# Mutating a minibinder against a Weeksellaceae DUF4375 protein

The target is a DUF4375 domain-containing protein from Weeksellaceae.

Target sequence: MNNQELIEKTYLEATKGIKEDWFFSDIPYWYSYVVNLSKHLQVTYLTVVLENQVLNGGFHQYFANSYGQFAKETIDALIEIGAFKNQIS

Starting binder: MSREMERIRKFLEAFLAILERKGNPEGVEKVRKALEIIDKIEEEEGEEEEKIEKLAEIIKEVLSEVKDDVQEFLAEKLKKEEEEQ

Backbone model:
């Protein structure tokens, strides 16, 4: 399984519990679900979401679509990913 | 600095660390340019949304440079955690 396939598989697993109704709710079901994912699912979900949103419409789109609620957790995820690679190369 | 602009700066700093560890000098240059633009725009009068939009092109360039490096780092992390299970 190549890197892209591994990431896509992990992302799909992370999204299995997400309900479409959450995106229209005033109750933070979506935030609570994501922050309670296991770390590997959480890091993968946040990284893929950031990439998709920012490549399409920049950070303006990222914040306008409510994905900005995850900004801190996504920054933390990127820091964790970057720290890991230092030991391999 | 506004909350969203501070968050964008922190994203850029995280990307910079990844690009430096990978050895991607084109990406490093683009991130440093984006950080300079943030500093200049923050001094300007105007709405935060307008400032974020001015950054859009440089941010897309940065993400295009860092995207493959991020995916590589993420995949290596996922493989390592699988081995530890």
């Amino acid at each position: 399984m190549n890197n892209q396939e591994l990431i896509e598989k992990t992302y799909l697993e992370a999204t299995k519990g997400i309900k479409e109704d959450w995106f229209f709710s005033d109750i933070p079901y979506w935030y609570s679900y994501v922050v309670n994912l296991s770390k590997h699912l959480q890091v993968t979900y946040l990284t893929v979401v950031l990439e998709n949103q920012v490549l399409n419409g920049g950070f303006h789109q990222y914040f306008a679509n409510s994905y900005g609620q995850f900004a801190k957790e996504t920054i933390d995820a990127l820091i964790e990913i970057g720290a890991f690679k230092n030991q391999i190369s | 600095m506004s909350r969203e602009m501070e968050r964008i700066r922190k994203f850029l700093e995280a990307f910079l660390a990844i690009l430096e560890r990978k050895g991607n000098p084109e990406g490093v240059e683009k991130v440093r340019k984006a950080l300079e633009i943030i500093d200049k725009i923050e001094e300007e009068e105007g709405e935060e949304e307008e400032k974020i939009e001015k950054l859009a092109e440089i941010i897309k360039e940065v993400l295009s440079e860092v995207k493959d490096d991020v995916q590589e780092f993420l995949a290596e992390k996922l493989k390592k955690e699988e081995e530890e299970q």

All structures here are models, so read every effect on binding as a prediction, not a measurement.

## Design 1: F11->L/Q71->W

F11->L/Q71->W ranks worse than the starting binder, which remains the baseline. F11, on binder helix 1, sits in a largely hydrophobic patch formed by target L50, F59, Y62, A71, T74, I75 and L78. The smaller leucine reaches only L50 and F59. On binder helix 3, W71 keeps the glutamine's contact with target I7 and hydrogen bond to E51, and adds Q4. The underfilled patch is the likelier problem, though the mutations are not separated here.

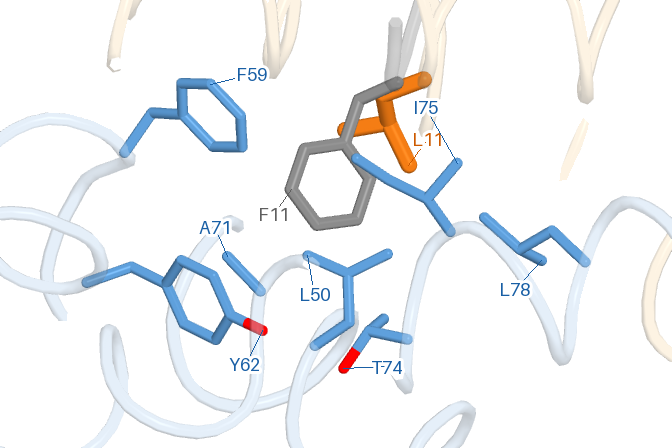
F11->L beside target L50, F59, Y62 and L78, with the old side chain gray, the new one orange and target residues blue. Dashes in these pictures mark polar contacts in a single prediction; the description keeps to bonds found in a majority of the models.

## Design 2: R21->F/K77->L

The calculation disfavors R21->F/K77->L. Binder R21, on helix 1, hydrogen-bonds to the backbone of target G82, which phenylalanine cannot do, and the ring touches only N86. On helix 3, leucine at 77 keeps target F84 and gains H40 but gives up the salt bridge to E80. Either lost polar interaction could contribute.

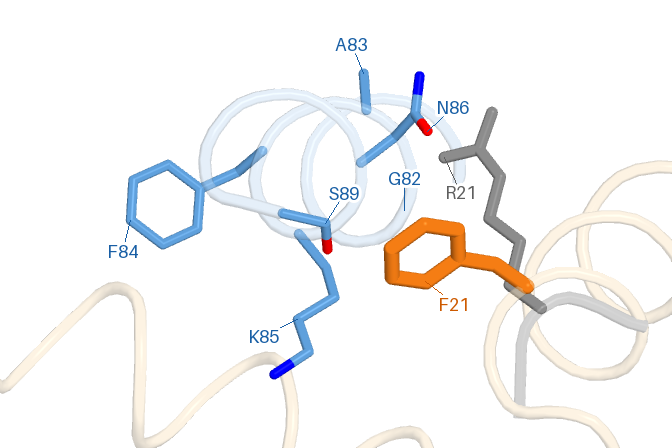
R21->F near target G82, F84, K85 and N86.

## Design 3: K77->W

K77->W is predicted to be neutral, so the baseline stands. The indole spreads across target K39, H40, V43, E80, I81 and F84, where lysine reached only E80 and F84. The extra surface may just offset the lost salt bridge, which is evidently dispensable with this replacement.

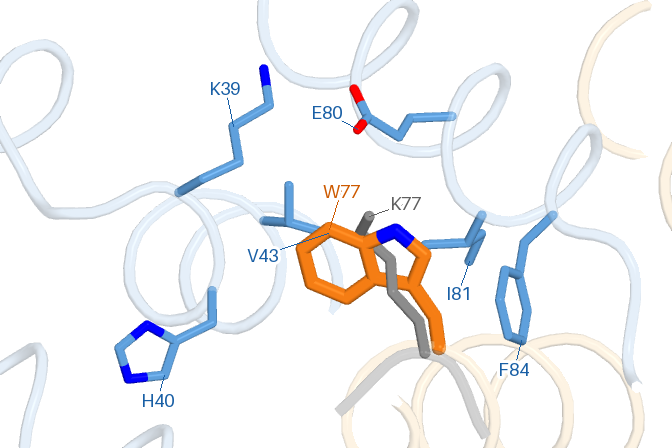
K77->W against target K39, H40, V43, E80, I81 and F84.

## Design 4: I18->W/E49->D

I18->W/E49->D ranks far worse, and the model cannot place this binder reliably. In the baseline, I18 on helix 1 only grazes target L78 and G82, while E49 on helix 3 rests against H60. Tryptophan may be too bulky, or aspartate too short and less helix-friendly, but without a trustworthy pose these are guesses.

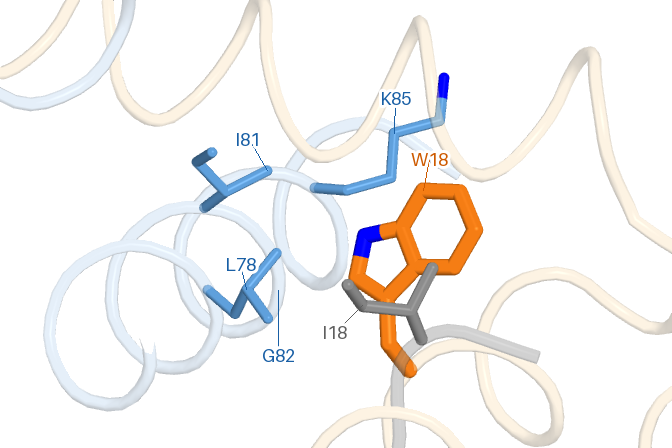
I18->W, overlaid on the baseline's pose, near target L78, I81, G82 and K85.

## Design 5: K80->L

With K80->L, the modelled interface deteriorates. Binder K80, late in helix 3, lies against F84 in a target loop, whereas leucine loses that contact and merely brushes N86. Lysine's long, flexible chain probably reaches the ring in a way that the shorter, branched leucine cannot.

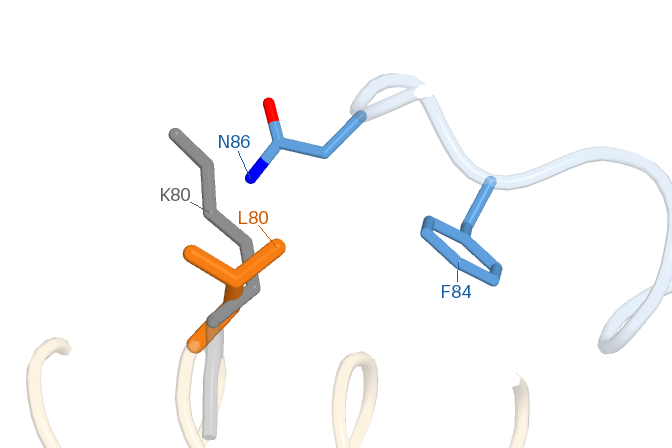
K80->L beside target F84 and N86.

## Design 6: F11->M

F11->M is predicted to bind more weakly. Methionine keeps target L50, F59, A71 and I75 but loses Y62, T74 and L78, and binder F15 also comes away from target L50. This single mutation supports the reading of design 1: the patch seems to need a broad aromatic ring, and hydrophobicity alone is not enough.

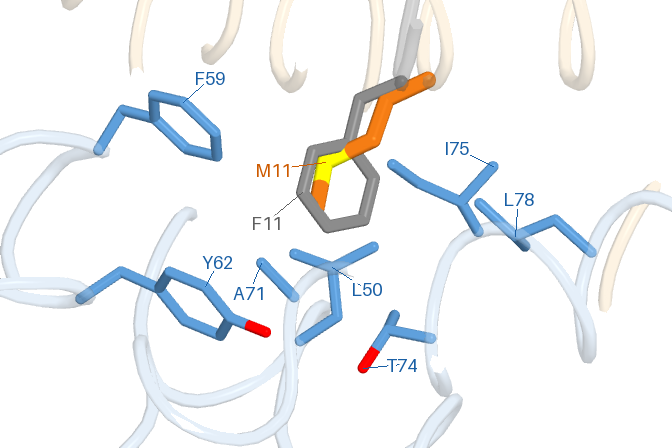
F11->M among target L50, F59, Y62, A71, T74, I75 and L78.

## Design 7: R21->S/E76->V

R21->S/E76->V ranks worse than the baseline. Serine hydrogen-bonds to target N86 but loses the arginine's hold on the G82 backbone. Valine at binder 76, on helix 3, touches target F84 just as glutamate did. The lost backbone bond echoes design 2, although valine's poor helix propensity could also matter.

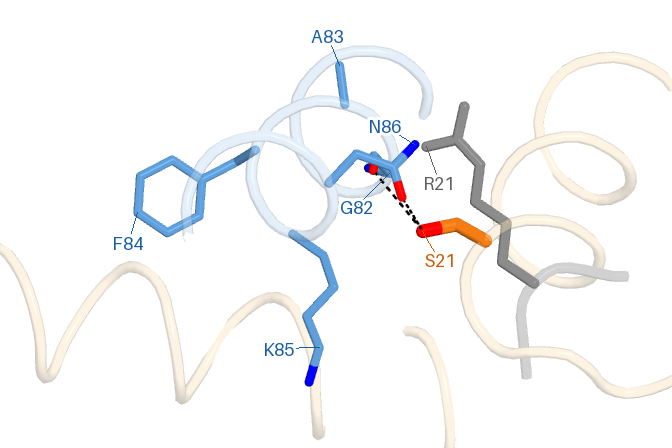
R21->S near target G82, A83, F84 and N86.

## Design 8: R7->I

R7->I is favored by the calculation and becomes the baseline. At this helix 1 position, arginine touched target A71, while isoleucine touches both A71 and F63. A compact nonpolar side chain plausibly suits those nonpolar neighbors better than a long, charged one. The design gains even though binder K67 loses its packing against target E51.

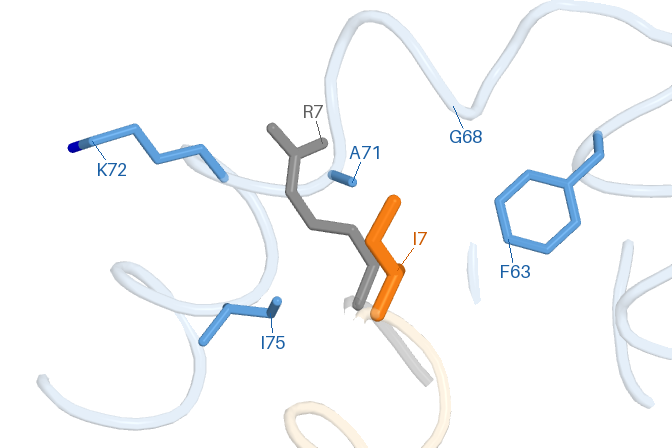
R7->I beside target F63, A71 and I75.

## Design 9: E4->R/A17->V

The modelled interface improves with E4->R/A17->V, and both helix 1 mutations join R7->I in the new baseline. Binder R4 lies against target F63, as glutamate did, and a positive side chain may suit the aromatic ring better. Alanine at 17 had no consistent partner, whereas valine reaches target G82, whose lack of a side chain leaves room for close approach. Either mutation, or both, could be responsible.

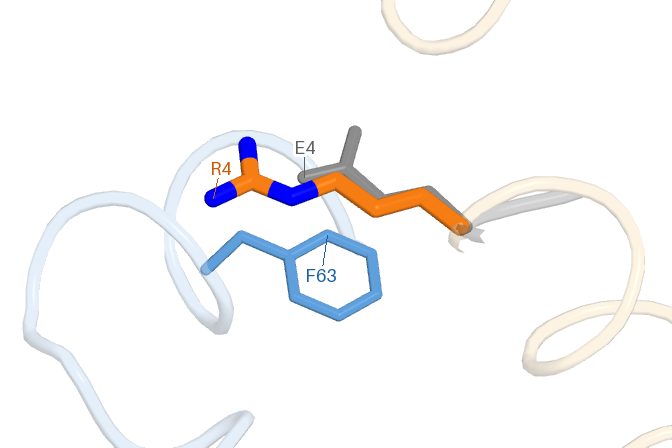
E4->R beside target F63.

## Design 10: I59->F/K77->W

I59->F/K77->W is predicted to be deleterious. Binder I59, on helix 3, touched target F59, and the new ring adds L50 and V54. W77 again trades the salt bridge to target E80 for broad coverage. Meanwhile, binder I8, F15 and I52 lose contact with target F63, L50 and F59, respectively. Since K77->W was neutral earlier, the likelier cause is the bulkier residue at 59 disturbing its neighbors.

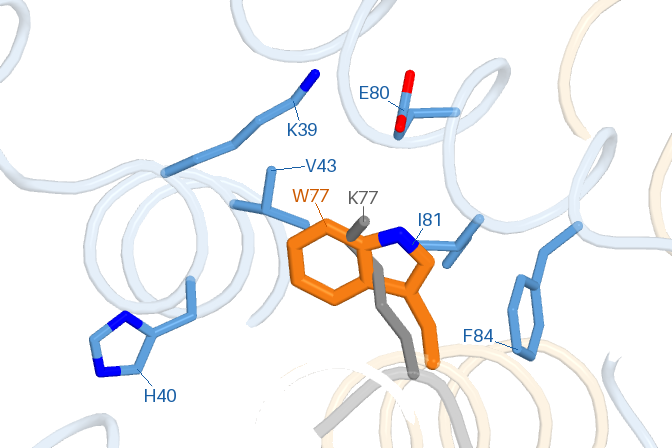
K77->W against target H40, V43, E80, I81 and F84.

## Design 11: I18->E/R21->M

The calculation disfavors I18->E/R21->M. In this baseline, binder I18 touches target L78, and R21 hydrogen-bonds to the backbone of I81, G82 and F84, where a target helix gives way to a loop. Methionine cannot donate those bonds and only touches N86. Glutamate at 18 finds a bond to the G82 backbone but loses L78. That new bond apparently does not repay the combined losses.

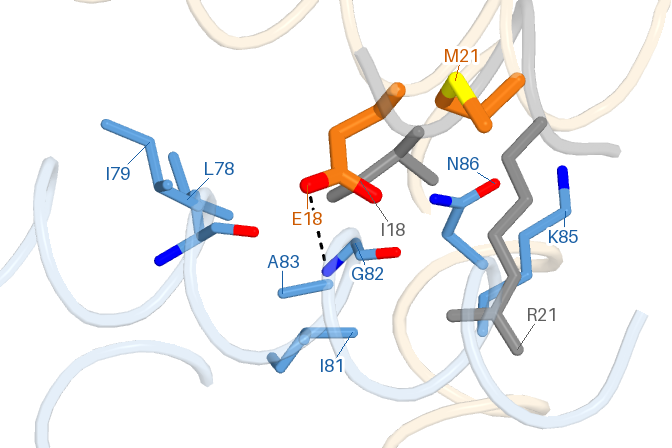
I18->E and R21->M near target L78, I81, G82 and N86.

## Design 12: K10->I/A14->G

K10->I/A14->G is predicted to bind much more weakly. On binder helix 1, K10 lay against target I75, but isoleucine touches K72 instead. Glycine at 14 loses the alanine's contact with target L78 and only skims I75. Binder F11 also loses L78, and F15 loses L50. Glycine may leave a gap and loosen the helix, though its effect cannot be separated from that of K10->I.

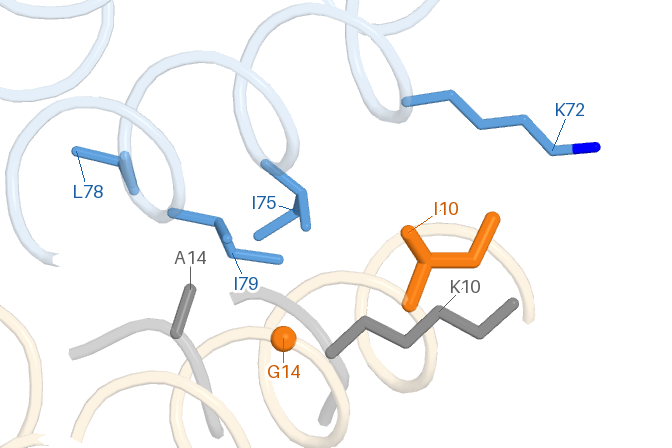
K10->I and A14->G beside target K72, I75, L78 and I79.

## Design 13: K77->W

On the current baseline, K77->W ranks about the same and is not kept. Tryptophan again covers target K39, H40, V43, E80, I81 and F84 at the cost of the salt bridge, while binder I18 and V70 lose target L78. A larger footprint at 77 brings no net gain. This also points to I59->F as the trouble in design 10.

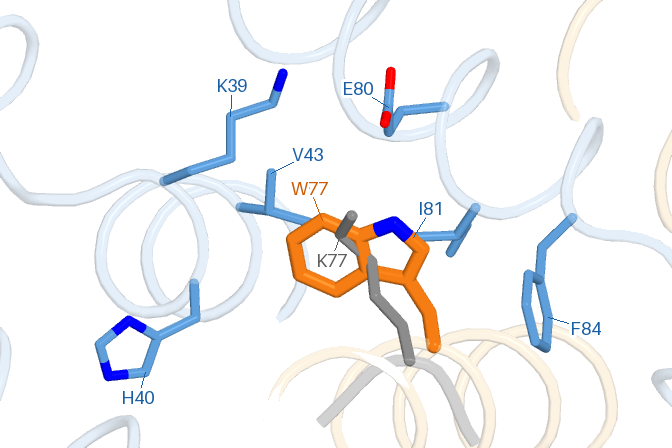
K77->W among target K39, H40, V43, E80, I81 and F84.

## Design 14: R4->Y/F73->Y

With R4->Y/F73->Y, the modelled interface deteriorates sharply. Binder Y4 still touches target F63, and Y73 on helix 3 keeps I81 and adds K85. Binder K60 loses its hydrogen bond to the target N56 backbone and its contact with G57. These modest changes do not explain so large a drop, and neither tyrosine can be singled out.

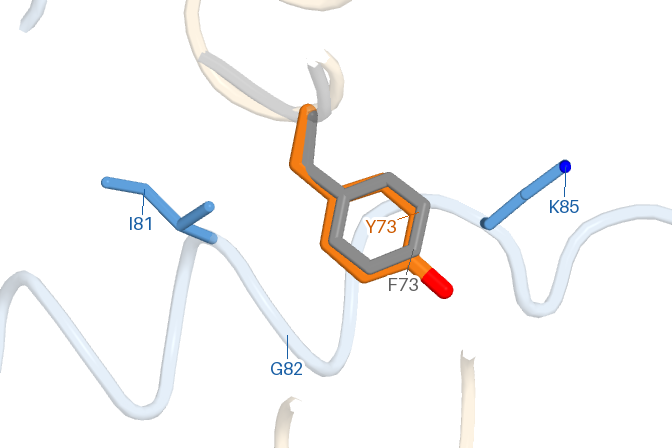
F73->Y beside target I81, G82 and K85.

## Design 15: F15->R/E76->F

F15->R/E76->F is strongly disfavored by the calculation, and the binder shifts on the target. F15, on binder helix 1, lay against target L50 and L78, while arginine finds no stable partner. Phenylalanine at 76 engages target F84 and I88, where glutamate made only glancing contacts, but binder I52 loses H60 and F63. Putting a charge in place of a ring between leucines is the more plausible cause, though the moved pose makes that uncertain.

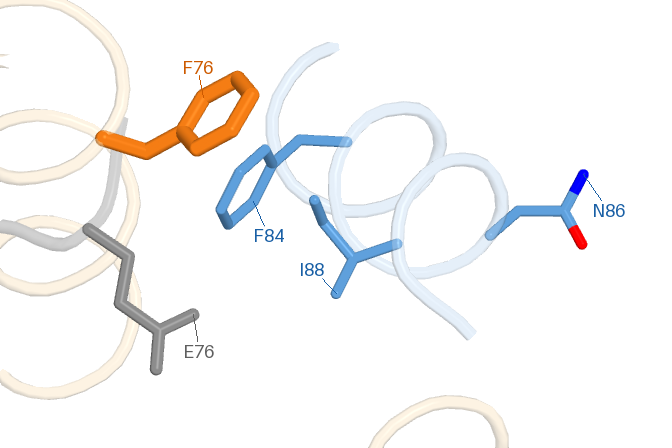
E76->F near target F84, N86 and I88.

## Design 16: L78->K

L78->K ranks far worse. Binder L78, on helix 3, nestles among target L6, I7, T10 and H40. Lysine keeps L6 and H40 and forms a salt bridge with E13, but loses I7 and T10. The new ion pair apparently cannot make up for leucine's fit in this partly nonpolar site.

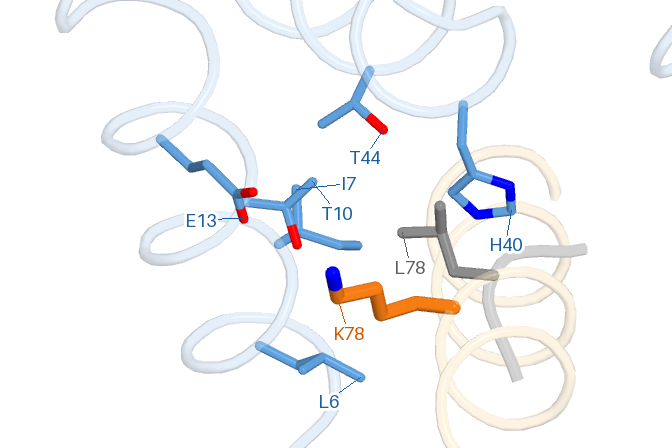
L78->K among target L6, I7, T10, E13 and H40.

## Design 17: L74->Q

L74->Q is predicted to be strongly deleterious. Binder L74, on helix 3, fills the space between target I7, T44, T47 and I81. Glutamine keeps both isoleucines and hydrogen-bonds to T44, but loses T47. Removing water from an amide in such surroundings probably costs more than the bond returns.

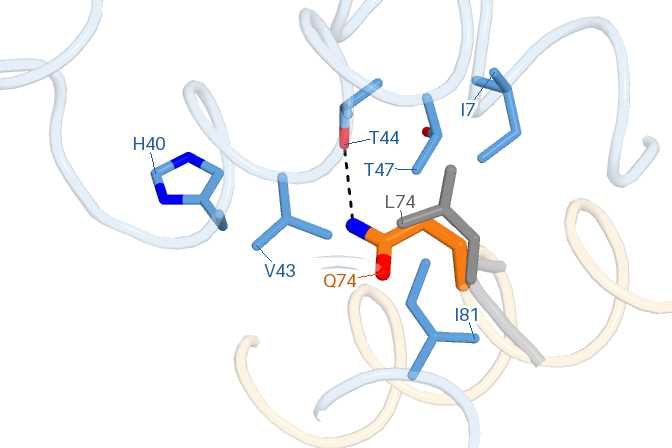
L74->Q among target I7, T44, T47 and I81.

## What this target wants from a binder

The best design overall is design 9, carrying E4->R, R7->I and A17->V. It ranks better than the start, and its interface is modelled with confidence.

Final binder: MSRRMEIIRKFLEAFLVILERKGNPEGVEKVRKALEIIDKIEEEEGEEEEKIEKLAEIIKEVLSEVKDDVQEFLAEKLKKEEEEQ

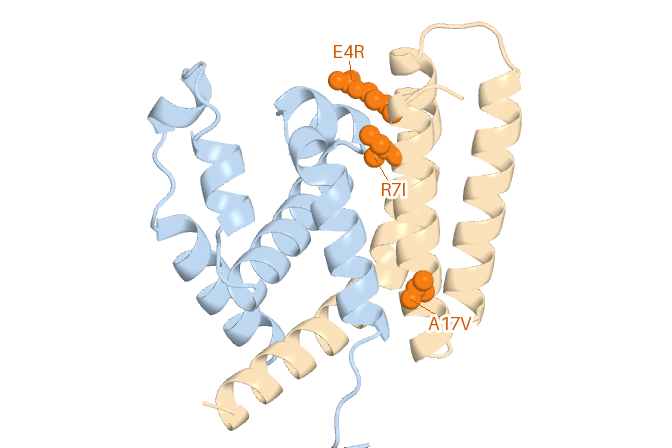
The final complex, with the target pale blue, the binder pale orange and the side chains that differ from the start as orange spheres.

The predictions favor a hydrophobic interface carried by binder helices 1 and 3. Single mutations give the clearest evidence: phenylalanine at 11 for the patch around target L50, F59 and Y62, leucines at 74 and 78 for the surface around target I7, and isoleucine at 7 beside target F63 and A71. At the edge, lysine is preferred to leucine at 80, while 77 accepts lysine or tryptophan.

Paired mutations give softer support for keeping binder A14, F15 and I18 against target L78, I59 against target F59, and R21 bonded to the backbone around target G82. R4 and V17 are favored as a pair.

The calculations argue against replacing the ring at binder 11 with a slimmer side chain, and especially against making 74 or 78 polar, even when that creates a hydrogen bond or salt bridge. They also suggest caution with glycine at 14, extra bulk at 18 or 59, and the tyrosine pair at 4 and 73. Touching more of the target does not by itself improve predicted binding.